Client: My starting design is a nanobody against a HicA family toxin from a type II toxin-antitoxin system of Campylobacter concisus.

Target: MPYEDRVDKLVKKIRKSIKNVRFDDLKKILEAIGYDCIKRNTGSHHTFRKEGHLPLVIPKANPVNPAYVRIVLEVYDNHTSL

Nanobody: QVQLVESGGGSVQAGGSLRLSCAASGNLSKWEVLGWFRQGPGKEREGVASIEIGGGTTYYTDSVKGRFTISQDNAKNTIYLQMNSLKPEDTAMYFCAGYLRYPDDDGDEGVELYWGRGTQVTVSS

The two are predicted to dock like this:
């Protein structure tokens, strides 16, 4: 399955409503654009890393705080500008 | 107002060392991550090193591993980049950047990306 079809659907859905976004949806978007989830802990935060980029520290919550949804959308929008 | 202020840039011969500082406004504990980026002549800006505040986990781009070290000093609200064995290709404007959490009692908690103005590092052969 192409990245574009799956990610495009998730991103379009999230842009329409950022208040009820699941953590796993953000994780799928970030992984599709080259981030690895390299840290999981029993606490509240997961770290996403991509070489050459600032790591993103995102609380695992359902729903995710919209502030982090906006960050992921911005990162997604800029990912083609390597 | 939120500020990231870099210092410690300068000129040095290849093989030399420099230490960059980034003074962050407020307590470092409010920052989720801080890091260093650089932009060389005719190149895109790239991440160099970063540190997760609180846990202390560090990340480096491959070209600087073993030569550069990022660290934090909570008492001074400052992160550092110790740059050893400098090469001409390390010549760049170096920027501090990070994600800051802030409470907004009139709304949701915010998280925003902030950038410093940069400090120049020049490595001559």
């Amino acid at each position: 399955m192409p990245y574009e079809d799956r990610v495009d659907k998730l991103v379009k859905k999230i842009r329409k409503s950022i208040k009820n976004v699941r953590f796993d949806d953000l994780k799928k978007i970030l992984e599709a654009i080259g981030y690895d989830c390299i840290k999981r802990n029993t606490g509240s935060h997961h770290t996403f890393r991509k070489e050459g980029h600032l790591p993103l520290v995102i609380p695992k919550a359902n729903p995710v705080n919209p502030a982090y949804v906006r960050i992921v959308l911005e990162v997604y929008d800029n990912h083609t500008s390597l | 107002q939120v500020q990231l202020v870099e210092s410690g840039g300068g000129s040095v011969q290849a093989g030399g060392s420099l230490r960059l500082s980034c003074a962050a406004s407020g307590n470092l504990s409010k920052w989720e991550v801080l890091g260093w980026f650089r932009q060389g002549p005719g190149k895109e800006r790239e991440g160099v090193a970063s540190i997760e505040i609180g846990g202390g986990t560090t990340y480096y781009t491959d070209s600087v591993k073993g030569r550069f070290t990022i660290s934090q000093d909570n008492a001074k609200n400052t992160i550092y980049l110790q740059m050893n064995s400098l090469k001409p290709e390390d010549t760049a404007m170096y920027f501090c950047a990070g994600y800051l959490r802030y409470p907004d009692d009139d709304g949701d908690e915010g998280v925003e990306l902030y950038w410093g103005r940069g400090t120049q590092v020049t490595v001559s052969s």

How does it sit?

Consultant: All structures and outcomes here come from computed interface scoring, with no experimental measurement. Numbering runs sequentially along each chain, without an antibody scheme.

The nanobody covers a target loop and its neighboring strands and helix. Binder V33, S50 and Y59 surround the loop's P55, while framework F37 lies against target H53 and L54, and T61 hydrogen-bonds to target E51. In CDR2, E52 forms a salt bridge with target K39. In CDR3, Y99 and V111 reach the helix at target I71, and CDR1's E32 hydrogen-bonds to target Y68. This design is our first reference.

Client: What does L34I+S50I+E52D+T57V do to the nanobody?

Consultant: It is predicted to weaken binding greatly, and no reliable pose emerges. Aspartate may be too short to keep E52's bonds to target K39 and T47, and isoleucine could crowd target P55 where S50 fits. The four swaps cannot be separated.

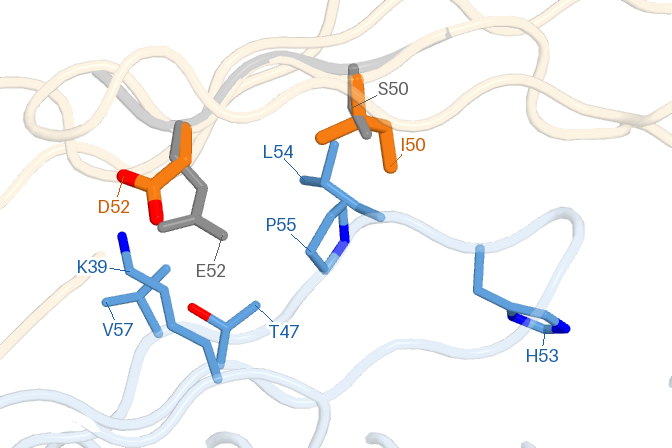
E52D and S50I overlaid on the reference pose near target K39, T47 and P55, with old side chains gray, new ones orange and target residues blue. These views use one predicted model apiece and draw its polar contacts as dashes; some don't hold up in repeat predictions, and the text doesn't count them.

Client: And E52P+G110D?

Consultant: The predicted effect is strongly negative, with the binder's placement uncertain. Proline cannot make E52's polar contacts and restricts the CDR2 backbone. G110 only grazes target A67, so the cost of an acid there is unclear.

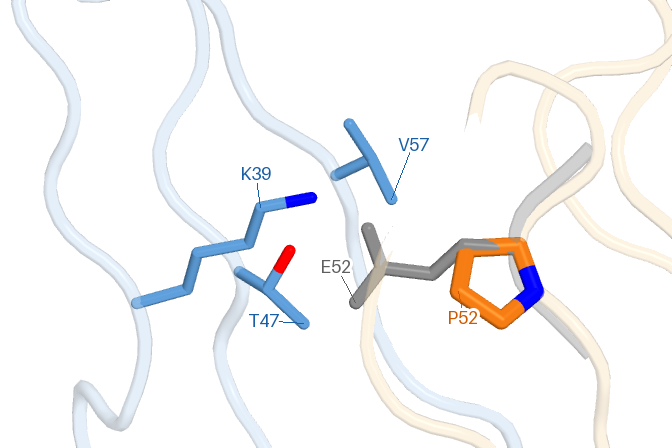
E52P overlaid on the reference pose, with target K39, T47 and V57.

Client: How about E52R+Y59T+Y99D+L113I?

Consultant: This variant is expected to be a far weaker binder and lacks a dependable pose. Arginine would face the similarly charged target K39. Threonine shortens Y59's reach across target I38, R49 and P55, and Y99D puts a charge against hydrophobic target L54, L56 and I71. Any of these could hurt.

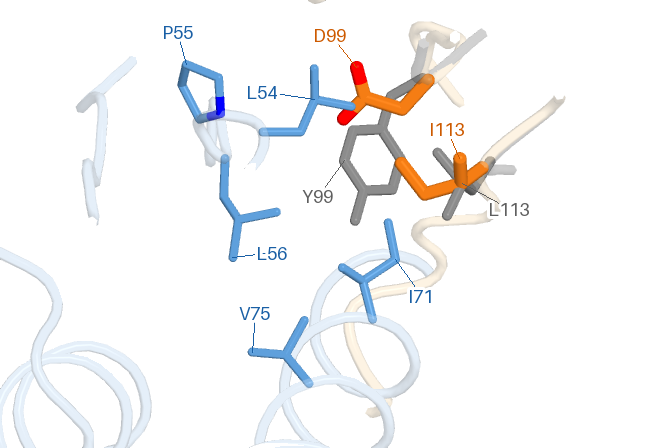
Y99D and L113I on the reference pose, beside target L54, L56 and I71.

Client: What happens with V33T+G35N+R101L+G110F?

Consultant: It is far inferior by the score, with no trustworthy docking. Only V33 has substantial contact beforehand, against target P55, and threonine keeps its shape. Replacing two glycines may disturb the binder's own structure, but that is an inference.

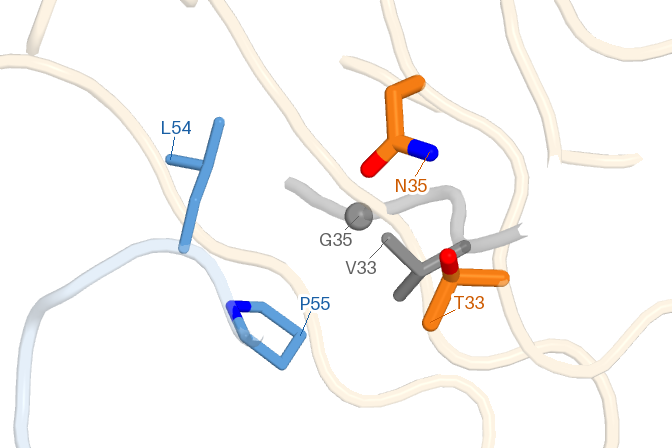
V33T and G35N with target L54 and P55.

Client: And E52Y+Y59D?

Consultant: Predicted binding weakens sharply, and the pose is unresolved. Tyrosine cannot form a salt bridge with target K39. Aspartate might attract target R49, but lacks Y59's broad face for covering target I38 and P55.

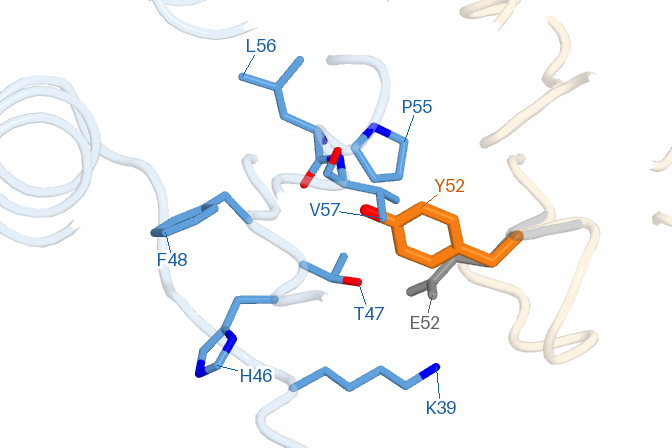
E52Y superimposed on the reference pose, near target K39, T47 and V57.

Client: What about L34K+G35Y+Y99F+E109F?

Consultant: The predicted effect is heavily negative, without a convincing complex. Y99F keeps the ring that meets target L54, L56 and I71. Positions 34 and 35 hardly reach the target and usually help form a nanobody's core and sheet, so added charge and bulk there seem likelier causes.

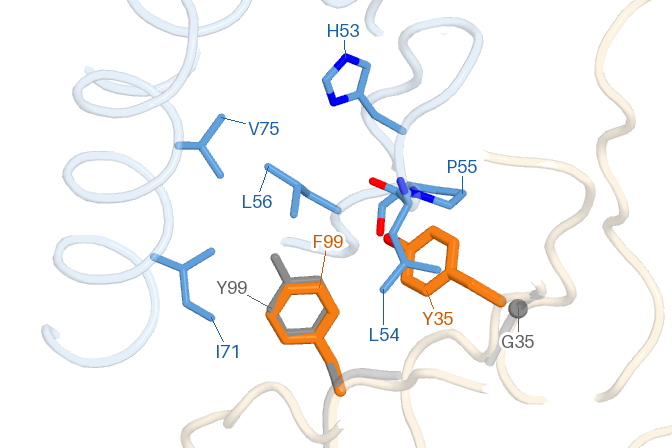
Y99F and G35Y on the reference pose, with target L54, L56 and I71.

Client: How does E52G+V111G fare?

Consultant: It is expected to be a much weaker binder, with no settled position. Both side chains disappear, presumably taking away E52's contacts with the target's strands and V111's packing against target A67, Y68 and I71.

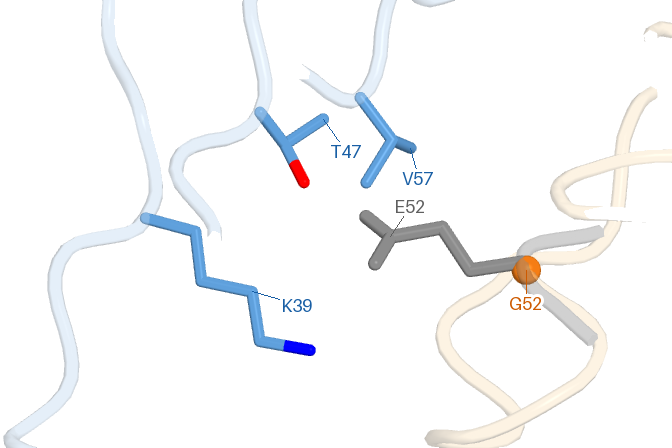
E52G overlaid on the reference pose, beside target K39, T47 and V57.

Client: And E52F+Y59N+G110D+L113M?

Consultant: It is far inferior by the score, and its arrangement is uncertain. Phenylalanine offers target K39 and T47 no polar partner, while asparagine would cover less of target I38 and P55 than Y59 does. The other two positions have only marginal contacts to lose.

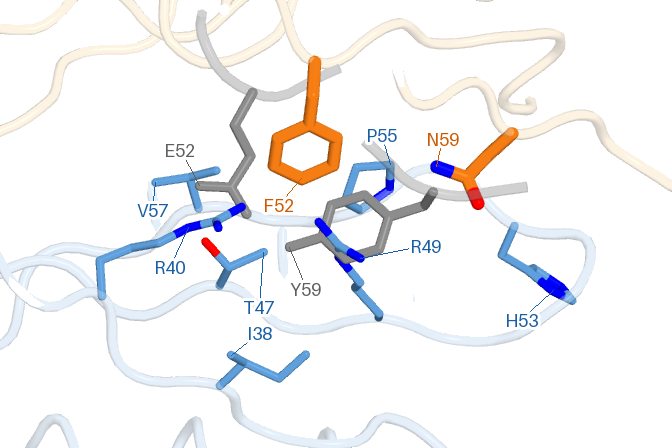
E52F and Y59N with target I38, T47, R49 and P55.

Client: What of Y59F+L113F?

Consultant: This pair is predicted to weaken binding severely, leaving no reliable pose. The contacts do not explain it: position 59 loses only a hydroxyl with no evident hydrogen bond to the target, and L113 just brushes target L54.

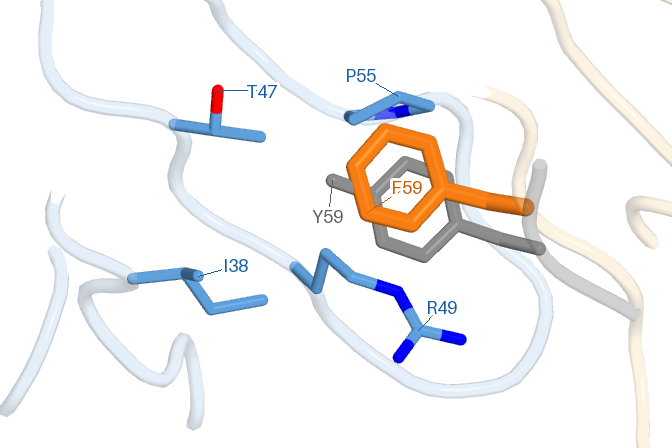
Y59F with target I38, R49 and P55.

Client: And G35E+Y59Q+Y99I+G110D?

Consultant: The predicted effect is very negative, and the binder cannot be placed with confidence. Both tyrosines lose the rings that pack around the target's P55 and L54. G35E also brings an acid near target L54, where it may be poorly solvated.

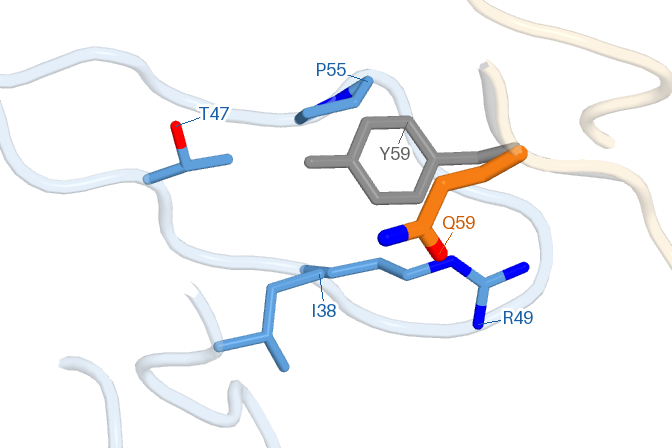
Y59Q on the reference pose, near target I38, R49 and P55.

Client: What does E32G+V111Y give?

Consultant: A much weaker binder is expected, with no credible pose. Glycine gives up E32's hydrogen bond and packing with target Y68, and tyrosine may be too large for V111's place against the target helix.

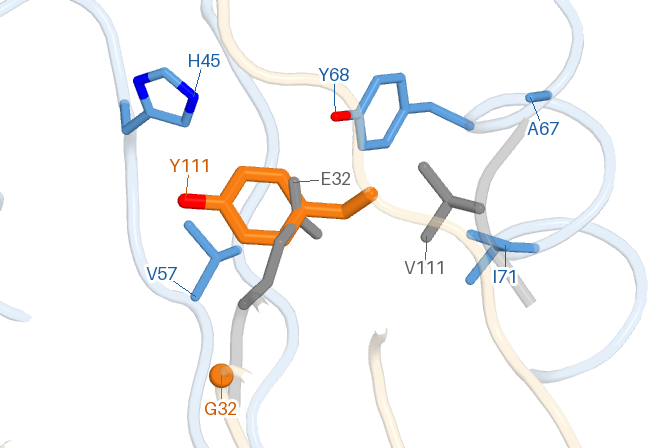
V111Y and E32G with target A67, Y68 and I71.

Client: How about E32V+L34P?

Consultant: It is greatly inferior by the score, and its docking is doubtful. Valine cannot hydrogen-bond to target Y68. Proline also removes a backbone hydrogen-bond donor at position 34, which could distort the adjoining CDR1 contacts.

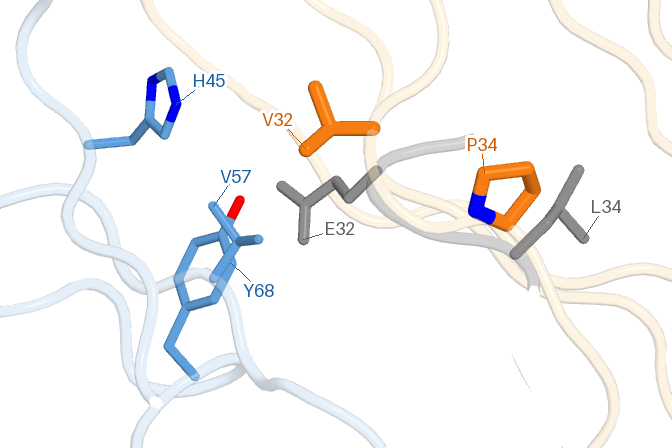
E32V and L34P with target H45, V57 and Y68.

Client: And G35L+R101S?

Consultant: Binding is predicted to weaken drastically, with no clear pose. G35 and R101 merely skim target L54 and Y68 respectively, so lost contacts explain little. Position 35 may have no room for a side chain.

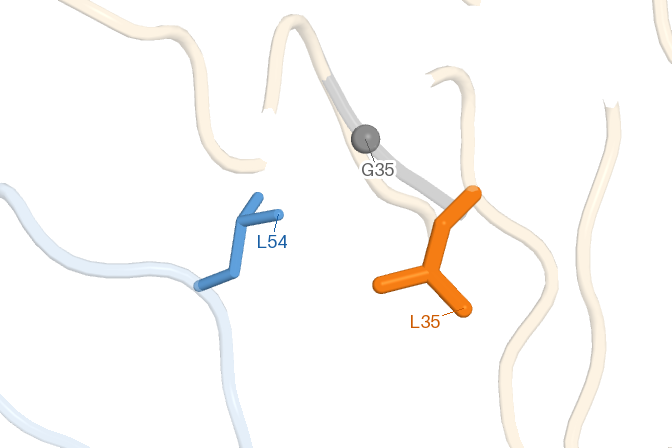
G35L beside target L54.

Client: What about E32L alone?

Consultant: The predicted effect is positive, making this the new reference. Leucine loses the hydrogen bond to target Y68 but still packs against its ring. Meanwhile, binder E109 gains both a hydrogen bond and packing with Y68. The tyrosine thus keeps a polar partner and acquires a hydrophobic neighbor, which plausibly explains the gain.

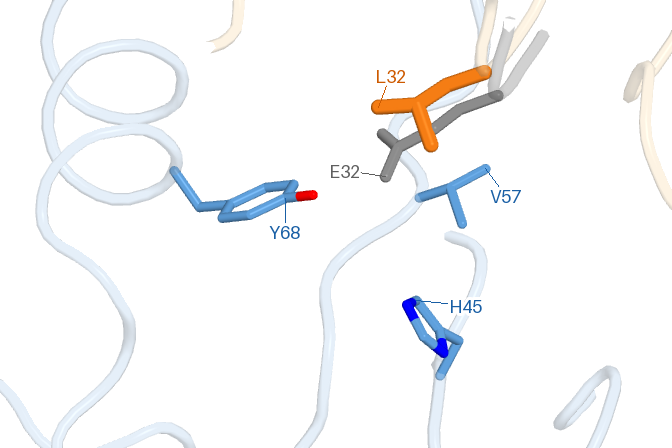
E32L with target H45, V57 and Y68.

Client: On that background, what does G55D+G110R do?

Consultant: It is expected to be a stronger binder, and both swaps carry forward. Binder position 55 goes from no stable contact to a salt bridge with target R40, and E109 adds a hydrogen bond to target N65. R110 sits near target R70, which should be repulsive, so the new bonds are the likelier benefit, though neither swap is isolated.

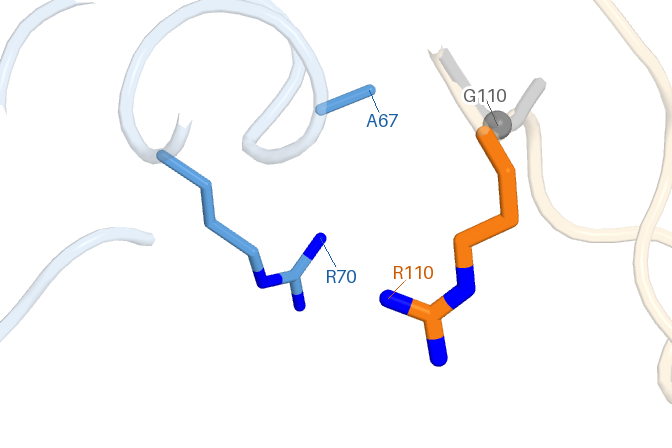
G110R with target A67 and R70.

Client: And L32D+V33I?

Consultant: This is inferior by the score, so the reference stays. I33 packs against target L54 and P55 just as V33 does. D32 trades packing on target Y68 for a hydrogen bond, while binder E109 loses both its contacts with that ring. The two acids may compete for one partner.

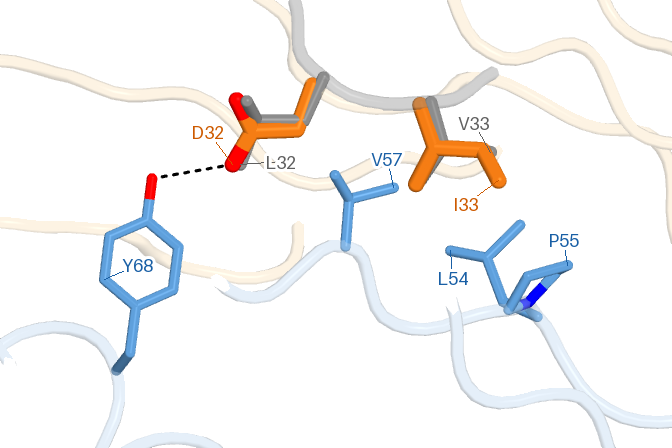
V33I and L32D with target L54, P55, V57 and Y68.

Client: What happens with V33S+L34M+E52V+E109L?

Consultant: The set is predicted to strengthen binding and becomes the reference. S33 gives up packing with target L54 but stays against P55 and hydrogen-bonds to its backbone. V52 packs on target P55 and V57, replacing E52's hydrogen bond to T47 and its salt bridge, which in the outgoing reference is with target R40. That acid is therefore dispensable here, perhaps because binder D55 already pairs with R40.

L109 exchanges hydrogen bonds for packing across target N65, A67 and Y68, while binder R101 now hydrogen-bonds to Y68. L32 gains contact with target V57, M34 stays peripheral, and Y60 loses a backbone hydrogen bond to target R49. Better hydrophobic coverage may outweigh the lost bonds, but no single swap can take the credit.

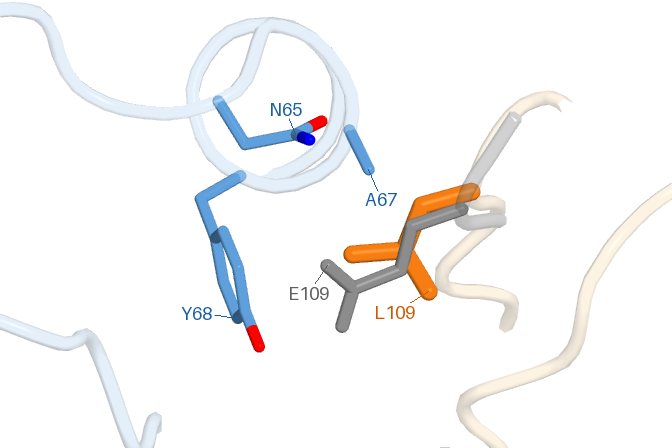
E109L with target N65, A67 and Y68.

Client: And Y59L+G98Y?

Consultant: The predicted effect is strongly negative. L59 keeps contact with target R49 but leaves I38 and P55 for K50 and E51, charged residues that probably suit leucine less well. Y98 adds bulk yet, like the glycine, scarcely meets target L54. Binder R110 is no longer near target R70, but any relief is insufficient.

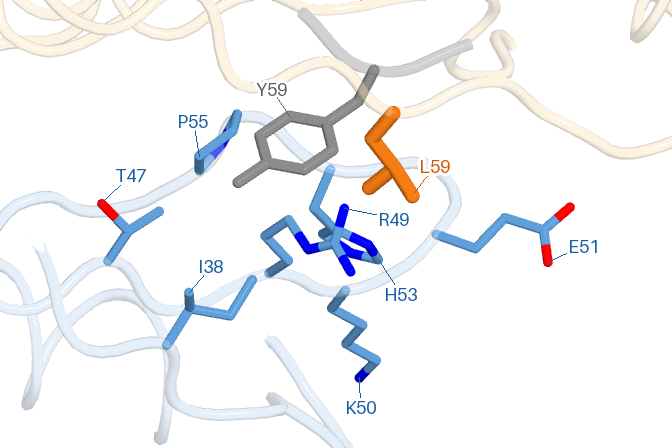
Y59L with target I38, R49, K50, E51 and P55.

Client: What about D55I+G98R+L109I+L113A?

Consultant: It is expected to be a far weaker binder, with no dependable pose. Isoleucine cannot keep D55's salt bridge to target R40, and G98R puts a large charged group near target L54. L109I may also fit differently against target Y68.

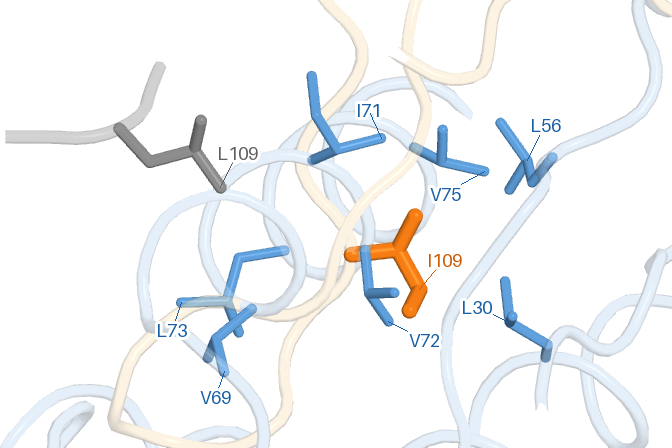
L109I overlaid on the reference pose, with target L56, V69, I71 and V72.

Client: Which design comes out best?

Consultant: The one carrying E32L+V33S+L34M+E52V+G55D+E109L+G110R. It is far superior to the start by the score, and its interface is confidently modelled.

Final sequence: QVQLVESGGGSVQAGGSLRLSCAASGNLSKWLSMGWFRQGPGKEREGVASIVIGDGTTYYTDSVKGRFTISQDNAKNTIYLQMNSLKPEDTAMYFCAGYLRYPDDDGDLRVELYWGRGTQVTVSS

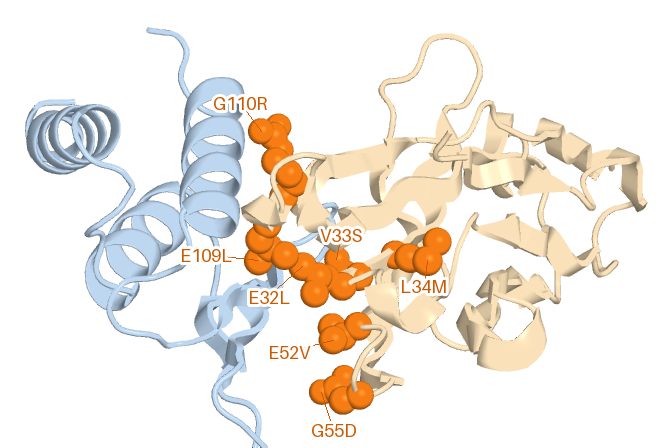
The whole final complex, target pale blue and binder pale orange, with side chains that differ from the start as orange spheres.

Client: So what does this target want from a binder?

Consultant: The predictions favor hydrophobic coverage with a few well-placed polar bonds. Around target L54, P55 and V57, that means aromatic F37, Y59 and Y99, aliphatic L32 and V52, and small S33 and S50, with S33 bonding to the target backbone. Against target A67, Y68 and I71, they favor aliphatic L109 and V111. At the edges, binder D55 supplies an acid for target R40, R101 hydrogen-bonds to target Y68, and T61 to target E51.

They disfavor an acid at binder position 32, and every variant replacing G35, Y59, G98, Y99, V111 or L113 fares much worse. Those six are only ever changed alongside other residues, so keeping them is a precaution rather than an established requirement.